Engineer: What surface does the binder cover?

Analyst: It covers an exposed strand edge and a neighbouring, largely hydrophobic patch on a prophage protein from Bacillota, possibly one domain of it. The structures and binding effects discussed here are all computed, with nothing measured.

Engineer: The target sequence is: MLKINGVAIATPKVYEVTISDLDGESNRNANGKLIRDRIAVKRKIRLEWPPLTQAEISKLLNAVSGVFFTCEFIDPQEGIIKRTMYVGDRTSPAYCFIDGEMKWSGLKMNFVEQ

The starting minibinder, 69 residues long, is: DNMEWFFDVLLGISKIFKKYNSKPNVTIYYDEDTDTPRSMFEGDSEEVKELKKEVNRFMKEARKEKEKQ

This is the structural model for those sequences.
């Protein structure tokens, strides 16, 4: 059910969605009065994949290759939504012989709302 | 499959959230290796406690239904 720019990507084995405040920097103006930066609520999605074929991982990596992308996902607060996101962190998967073929193992990514 | 089931659980959770005014910070996840949906809520107001109880009860019942297959 995950789509990137309208393209379905490989189903993860781990799906974790977090809704949290993005803390703003607090400052004081010239008069010493506390001014708080605007606080935003952001989604983050932590994903882990099972071993993927070359075709599967190429499609996934190509889908997220831009600086930003539109992710359609399932949010616990709002249901199915679309958000502009970027990849915050990713692992380097290992190319391994698994069940008689070469696959890419250990791919993990965090999608972070812009 | 198990992840498709979990996505349906998340949609059910979203309907529960809509019943409450509070919008607490929350993490909800599924690990296919353990086949267990879990939640972590921030905040301890009475409304957040009730929301957490309802979400956790819903996930527990959904898992029991899945196990009966």
């Amino acid at each position: 059910m995950l789509k990137i720019n309208g393209v379905a990507i490989a189903t993860p084995k781990v799906y974790e969605v977090t809704i949290s405040d993005l803390d703003g920097e607090s400052n004081r103006n010239a008069n010493g009065k506390l001014i708080r930066d605007r606080i935003a609520v952001k989604r983050k999605i932590r994903l882990e994949w099972p071993p993927l074929t070359q075709a599967e991982i190429s499609k996934l990596l190509n889908a997220v290759s831009g600086v930003f992308f539109t992710c359609e996902f399932i949010d616990p607060q709002e249901g199915i939504i679309k958000r502009t996101m970027y990849v915050g962190d990713r692992t380097s998967p290992a190319y391994c012989f698994i069940d008689g073929e070469m696959k890419w193992s250990g791919l993990k990514m965090n999608f972070v709302e812009q | 499959d198990n992840m498709e089931w979990f996505f349906d659980v998340l949609l059910g959770i979203s309907k529960i959230f809509k019943k409450y005014n509070s919008k607490p910070n929350v993490t909800i996840y599924y690990d296919e290796d353990t086949d267990t949906p879990r939640s972590m809520f921030e905040g301890d107001s009475e409304e957040v406690k009730e929301l957490k109880k309802e979400v956790n009860r819903f996930m527990k019942e959904a898992r029991k239904e899945k196990e009966k297959q």

How do they meet?

Analyst: The binder's first helix lies across target Y15, I74 and P76, while its first strand pairs with the backbone of target V17 and I19. This design is our initial reference.

Engineer: What do the binder mutations F7I and S14T do?

Analyst: They bring a large predicted loss. Binder F7 touches target M1, Y15 and I74, but isoleucine reaches only I74. Threonine replaces serine's backbone hydrogen bond to target P76 with bonds to the D75 and P76 backbone, and meets E78 and G79. Binder L11 and I13 also lose target I80 and P76 respectively, so the helix may sit less snugly.

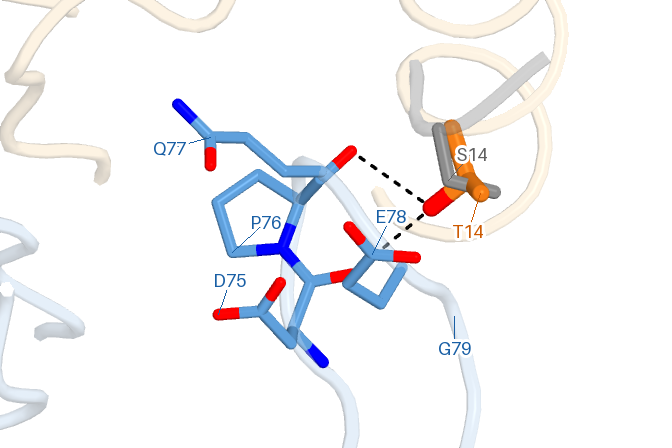
S14T beside target D75, P76, E78 and G79, with the old side chain gray, the new one orange and target residues blue. Throughout, dashed lines are the polar contacts of just the one model drawn; the description keeps to bonds found in a majority of the models.

Engineer: What about L10F, S14G, F17L and N25Y?

Analyst: The modelled interface deteriorates sharply, and no reliable placement emerges, so the new contacts are unknown. In the reference, helix residue L10 rests on target Y15 and I74, F17 on target P76 and Q77, and loop residue N25 on target I19 and S20. Resizing them may spoil the fit, while glycine may loosen the helix.

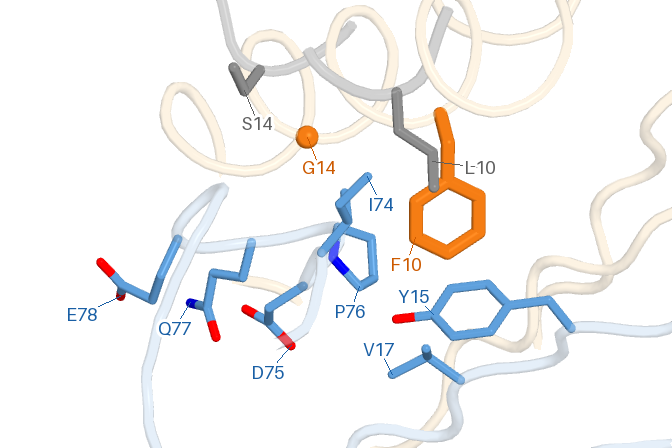
L10F and S14G near target Y15, I74 and P76.

Engineer: And S14G with N25H?

Analyst: The predicted loss is large, with the binder's position uncertain. Glycine could still make S14's backbone bond to target P76, but its flexibility might unsettle that turn of helix. Histidine's effect beside target I19 and S20 can't be separated out.

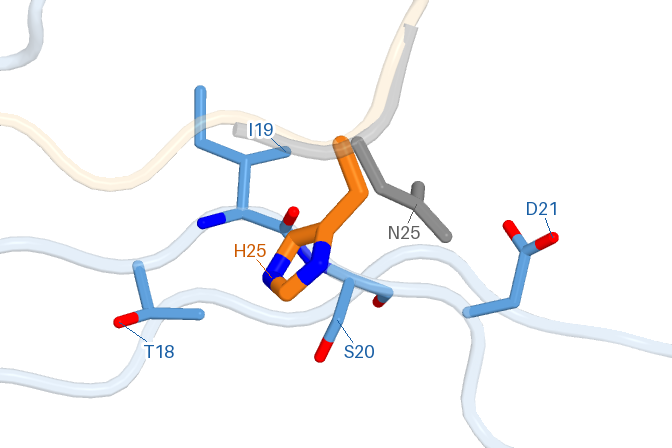
N25H overlaid on the reference pose, near target I19 and S20.

Engineer: How do F6K, K18R, I28F and E32A fare?

Analyst: The modelled interface becomes much worse, with no dependable arrangement. Lysine puts a charge where the helix's F6 ring meets target Y15. Strand residue I28 bonds to the target V17 backbone and touches P76, where phenylalanine may be too bulky. Binder K18 and E32 only graze the target in the reference.

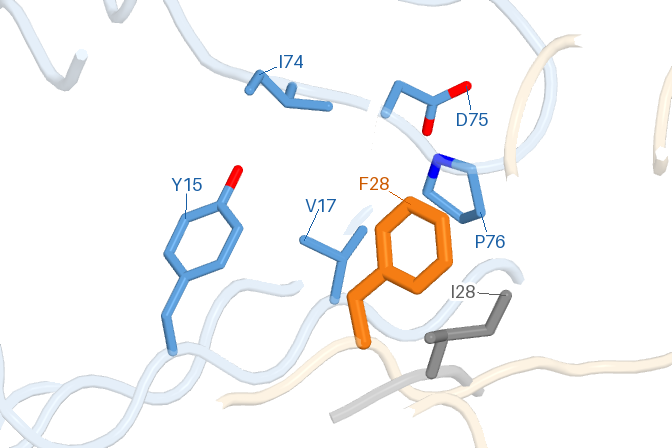
I28F among target Y15, V17, I74 and P76.

Engineer: Suppose we take F7I, F17H, K18P and D31N.

Analyst: That is a heavy predicted loss, and the docking is unresolved. The phenylalanines covering target Y15 and P76 both go, and proline at 18 removes a backbone hydrogen-bond donor from the helix. Either could matter. Binder D31 has no lasting target contact to lose.

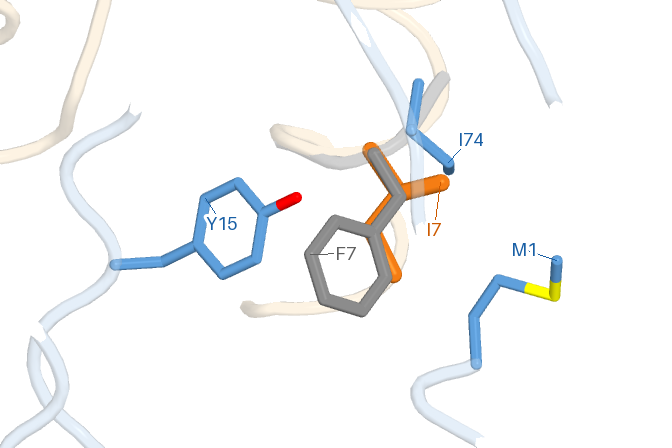
F7I overlaid on the reference pose, near target M1, Y15 and I74.

Engineer: What follows from I13A, K18S, Y30K and D33E?

Analyst: The modelled interface deteriorates greatly, leaving no trustworthy placement. Alanine probably can't reach target P76 as the helix's I13 does. Binder K18 only brushes target Q77 and E78, Y30 only brushes target Y15, and D33 has no steady partner, so contacts say little about those mutations.

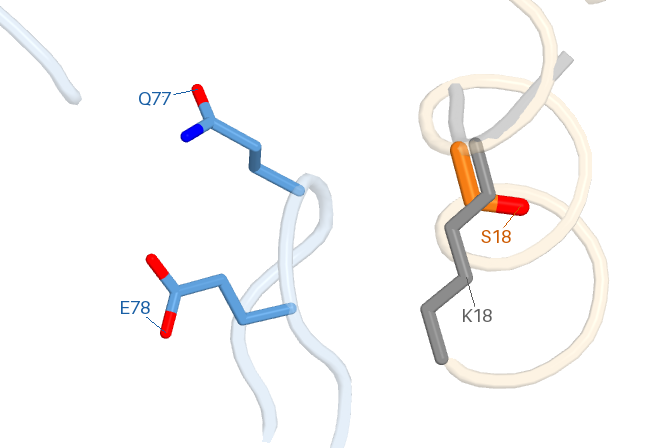
K18S overlaid on the reference pose, near target Q77 and E78.

Engineer: How about L10F, F17M, T27F and E32D?

Analyst: A large predicted loss results, without a clear binding position. Strand residue T27 touches target E16 and hydrogen bonds to T18, a polar setting that probably suits a hydroxyl better than a phenyl ring. The helix side chains facing target I74 and P76 change shape too, so the cause stays open.

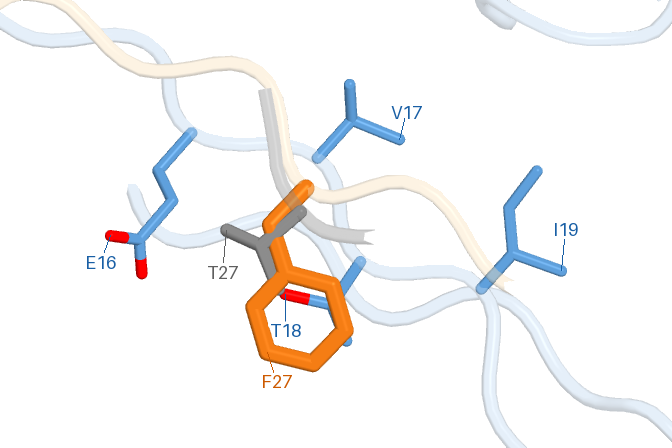
T27F overlaid on the reference pose, near target E16 and T18.

Engineer: And F7H with S14G?

Analyst: The modelled interface is far poorer, and the binder's location is unreliable. Histidine keeps a ring but is smaller and more polar than phenylalanine, probably a weaker match for target M1, Y15 and I74. Glycine beside target P76 could also contribute.

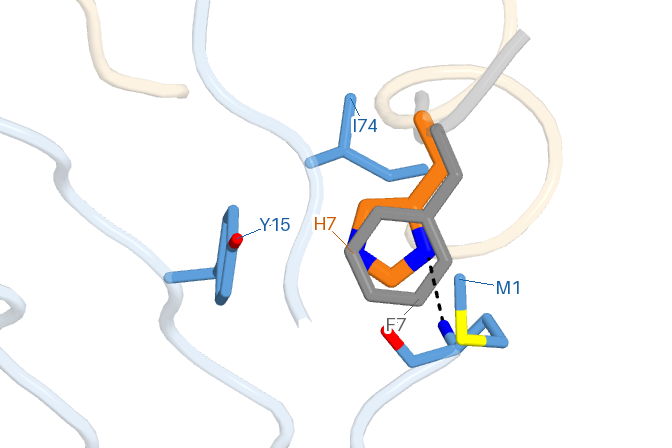
F7H near target M1, Y15 and I74.

Engineer: What happens with F7I, F17L, E32R and D33L?

Analyst: They produce a steep predicted loss and no settled complex. The helix gives up its rings against target Y15 and P76, and hydrophobicity alone may not replace their shape. In the binder's loop, arginine also brings a positive charge near target K13.

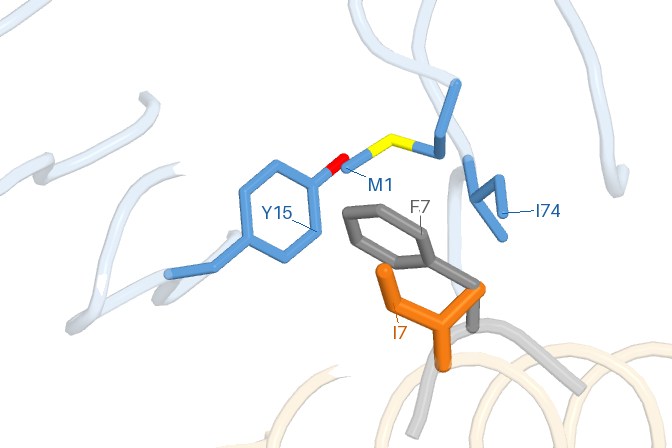
F7I near target M1, Y15 and I74.

Engineer: What about N25P with D31F?

Analyst: The modelled interface improves. Binder D31 has no steady contact, whereas phenylalanine there lies against target V14. Proline only skims target I19, S20 and D21, less contact than asparagine makes, but may stiffen the loop entering the strand. Farther along, binder Y30 and E32 now form backbone hydrogen bonds with target Y15 and K13, extending the pairing. Neither mutation can be credited alone, and both carry into the new reference.

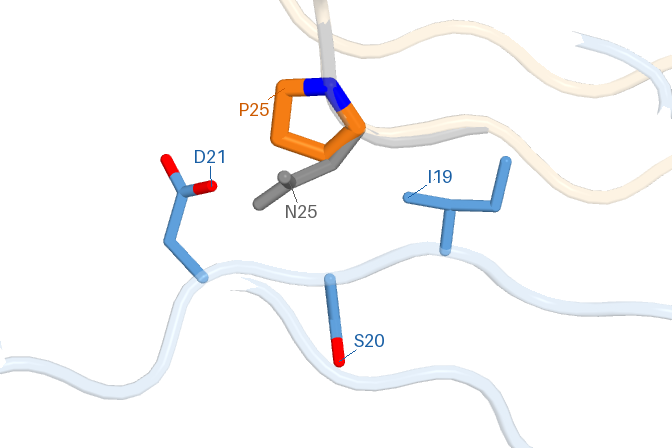
N25P near target I19, S20 and D21.

Engineer: From there, what do F7W, P25M, V26L and E32V do?

Analyst: The result is a large predicted loss, with no credible placement. Tryptophan may overfill the space by target M1, Y15 and I74. Methionine removes proline's rigidity, and the side chains change at binder V26 and E32, which pair with target I19 and K13 at opposite ends of the strand.

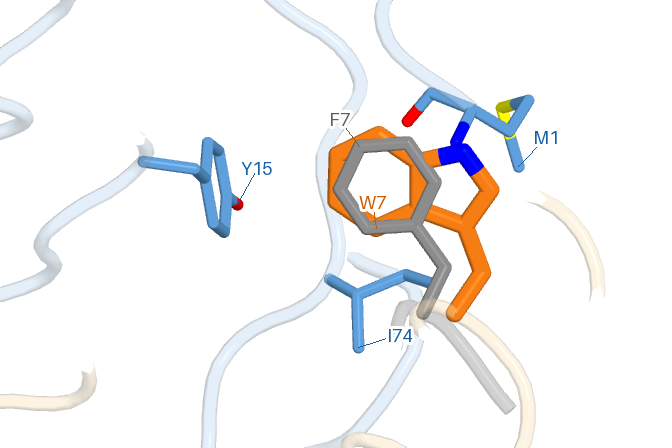
F7W near target M1, Y15 and I74.

Engineer: And V26A with E32A?

Analyst: The modelled interface deteriorates severely, and its geometry is uncertain. Alanine can make the same backbone bonds, but offers less surface to target I19 and K13. It also favors strands less than valine and lacks glutamate's attraction to lysine, so both ends of the pairing may suffer.

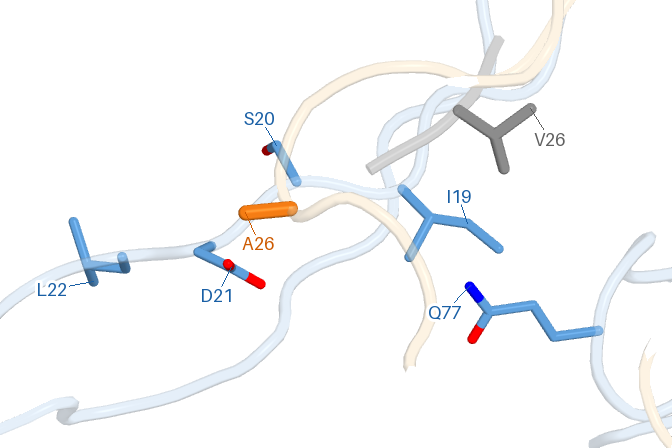
V26A overlaid on the reference pose, near target I19, S20 and D21.

Engineer: How do L10Y and I13T fare?

Analyst: Here the predicted loss is large, and the binder finds no convincing position. Its L10 nestles against target Y15, I74 and P76, and its I13 against P76. Both mutations introduce hydroxyls into this nonpolar contact and change its shape, which probably suits it poorly.

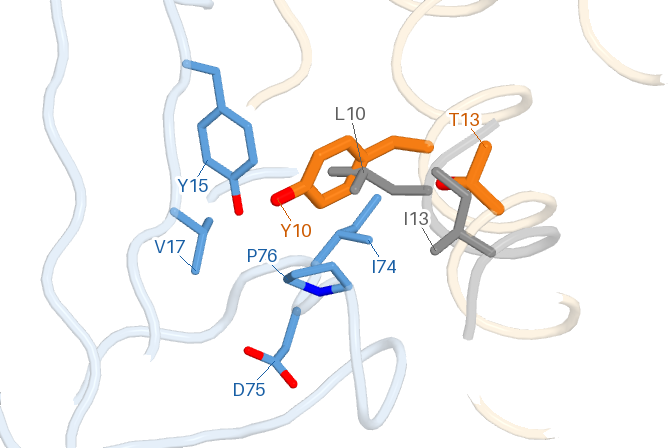
L10Y and I13T near target Y15, I74 and P76.

Engineer: Consider L11M, S14L, F17Y and I28W.

Analyst: The modelled interface worsens drastically, with no reliable docking. Binder S14, F17 and I28 all meet target P76, so enlarging them together may crowd it. Methionine also replaces the helix's branched L11 against target I74 and I80.

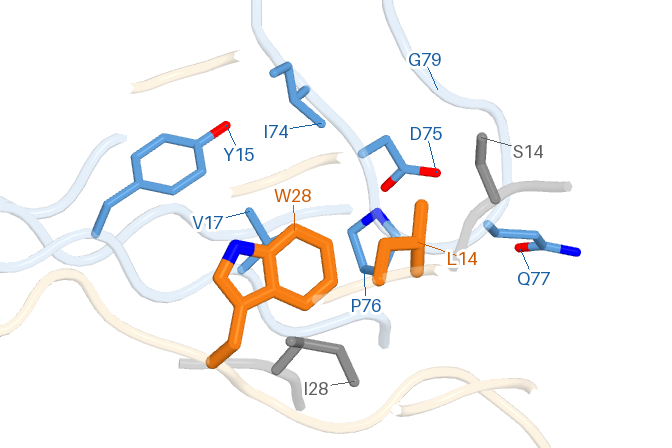
I28W and S14L near target V17, I74 and P76.

Engineer: What comes of F7H, L11F, I13V and E32M?

Analyst: A large predicted loss follows, and the arrangement is unclear. The helix becomes more polar against target Y15, bulkier against I80 and shorter in its reach toward P76, while the loop loses its negative charge beside target K13. Any of these could contribute.

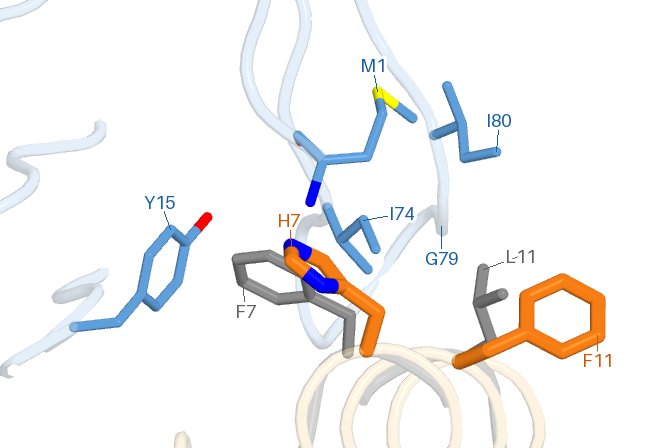
F7H and L11F overlaid on the reference pose, near target M1, Y15, I74 and I80.

Engineer: And F7V, I13L, Y30D and E32L?

Analyst: The modelled interface deteriorates a great deal, with no firm placement. Valine probably can't span target M1, Y15 and I74, and leucine presents a different shape to P76. Aspartate favors strands poorly, which may disturb binder position 30's backbone bond with target Y15, while E32L removes the charge near target K13.

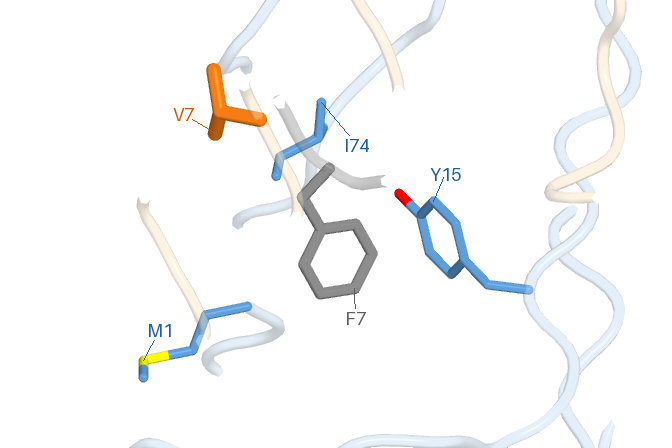
F7V near target M1, Y15 and I74.

Engineer: What do K19R, Y29G, F31N and T36E do?

Analyst: They give a predicted gain. Binder Y29 lies against target E16, whereas glycine only grazes Y15 and E16. Asparagine keeps position 31's contact with target V14, so that contact needs no ring. Binder positions 19 and 36 have no steady target contact before or after. Elsewhere, binder D33 gains a salt bridge with target K13 and L11 gains contact with target G79, while T27 stops resting against target T18 but keeps its hydrogen bond. These shifts may help, though they don't reveal which mutation is responsible. All four carry forward.

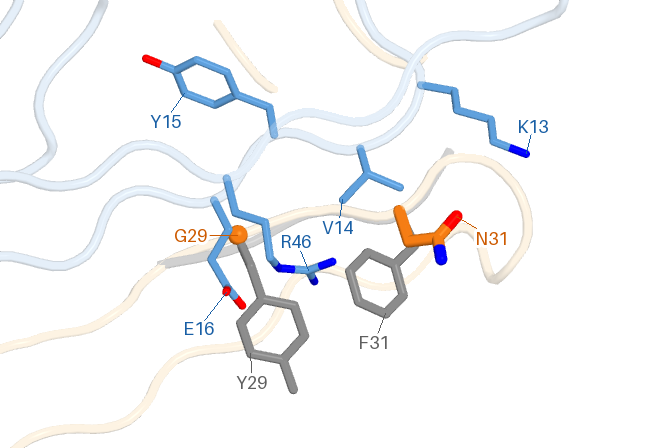
F31N and Y29G near target K13, V14, Y15 and E16.

Engineer: Which design is best overall?

Analyst: That one, with a confidently modelled interface that improves on the start. It carries K19R, N25P, Y29G, D31N and T36E, and its sequence is: DNMEWFFDVLLGISKIFKRYNSKPPVTIGYNEDTDEPRSMFEGDSEEVKELKKEVNRFMKEARKEKEKQ

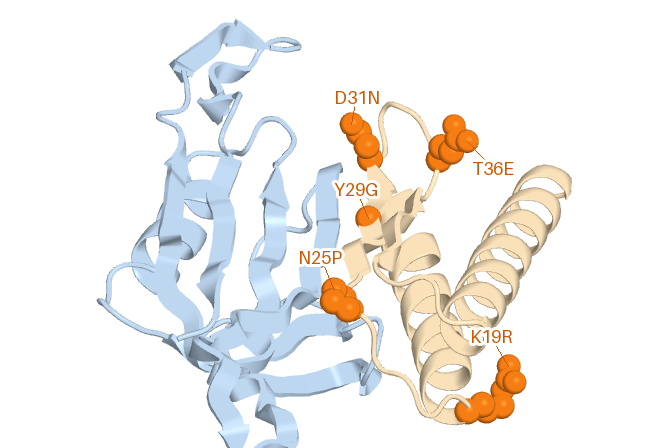
The final complex, with the target pale blue, the binder pale orange and side chains that differ from the start as orange spheres.

Engineer: So what does this target want from a binder?

Analyst: The predictions favor a closely fitted hydrophobic helix face beside a well-paired strand. On the helix, that means M3, F6 and F7 around target Y15, L10 and L11 against target I74, and I13, a small S14 and F17 around target P76.

On the strand, they favor backbone pairing from binder V26, I28, Y30 and E32 to target I19, V17, Y15 and K13, with T27's hydroxyl by target T18 and acidic residues at 32 and 33 near target K13. Proline fits at 25, glycine is tolerated at 29, and either phenylalanine or asparagine can meet target V14 from 31.

They argue against resizing the helix's hydrophobic side chains or making them polar, replacing S14, crowding target P76, or trimming V26 and E32. Every design that replaces F7 shows a large predicted loss. Since mutations always come in groups, though, each single-position preference remains an inference.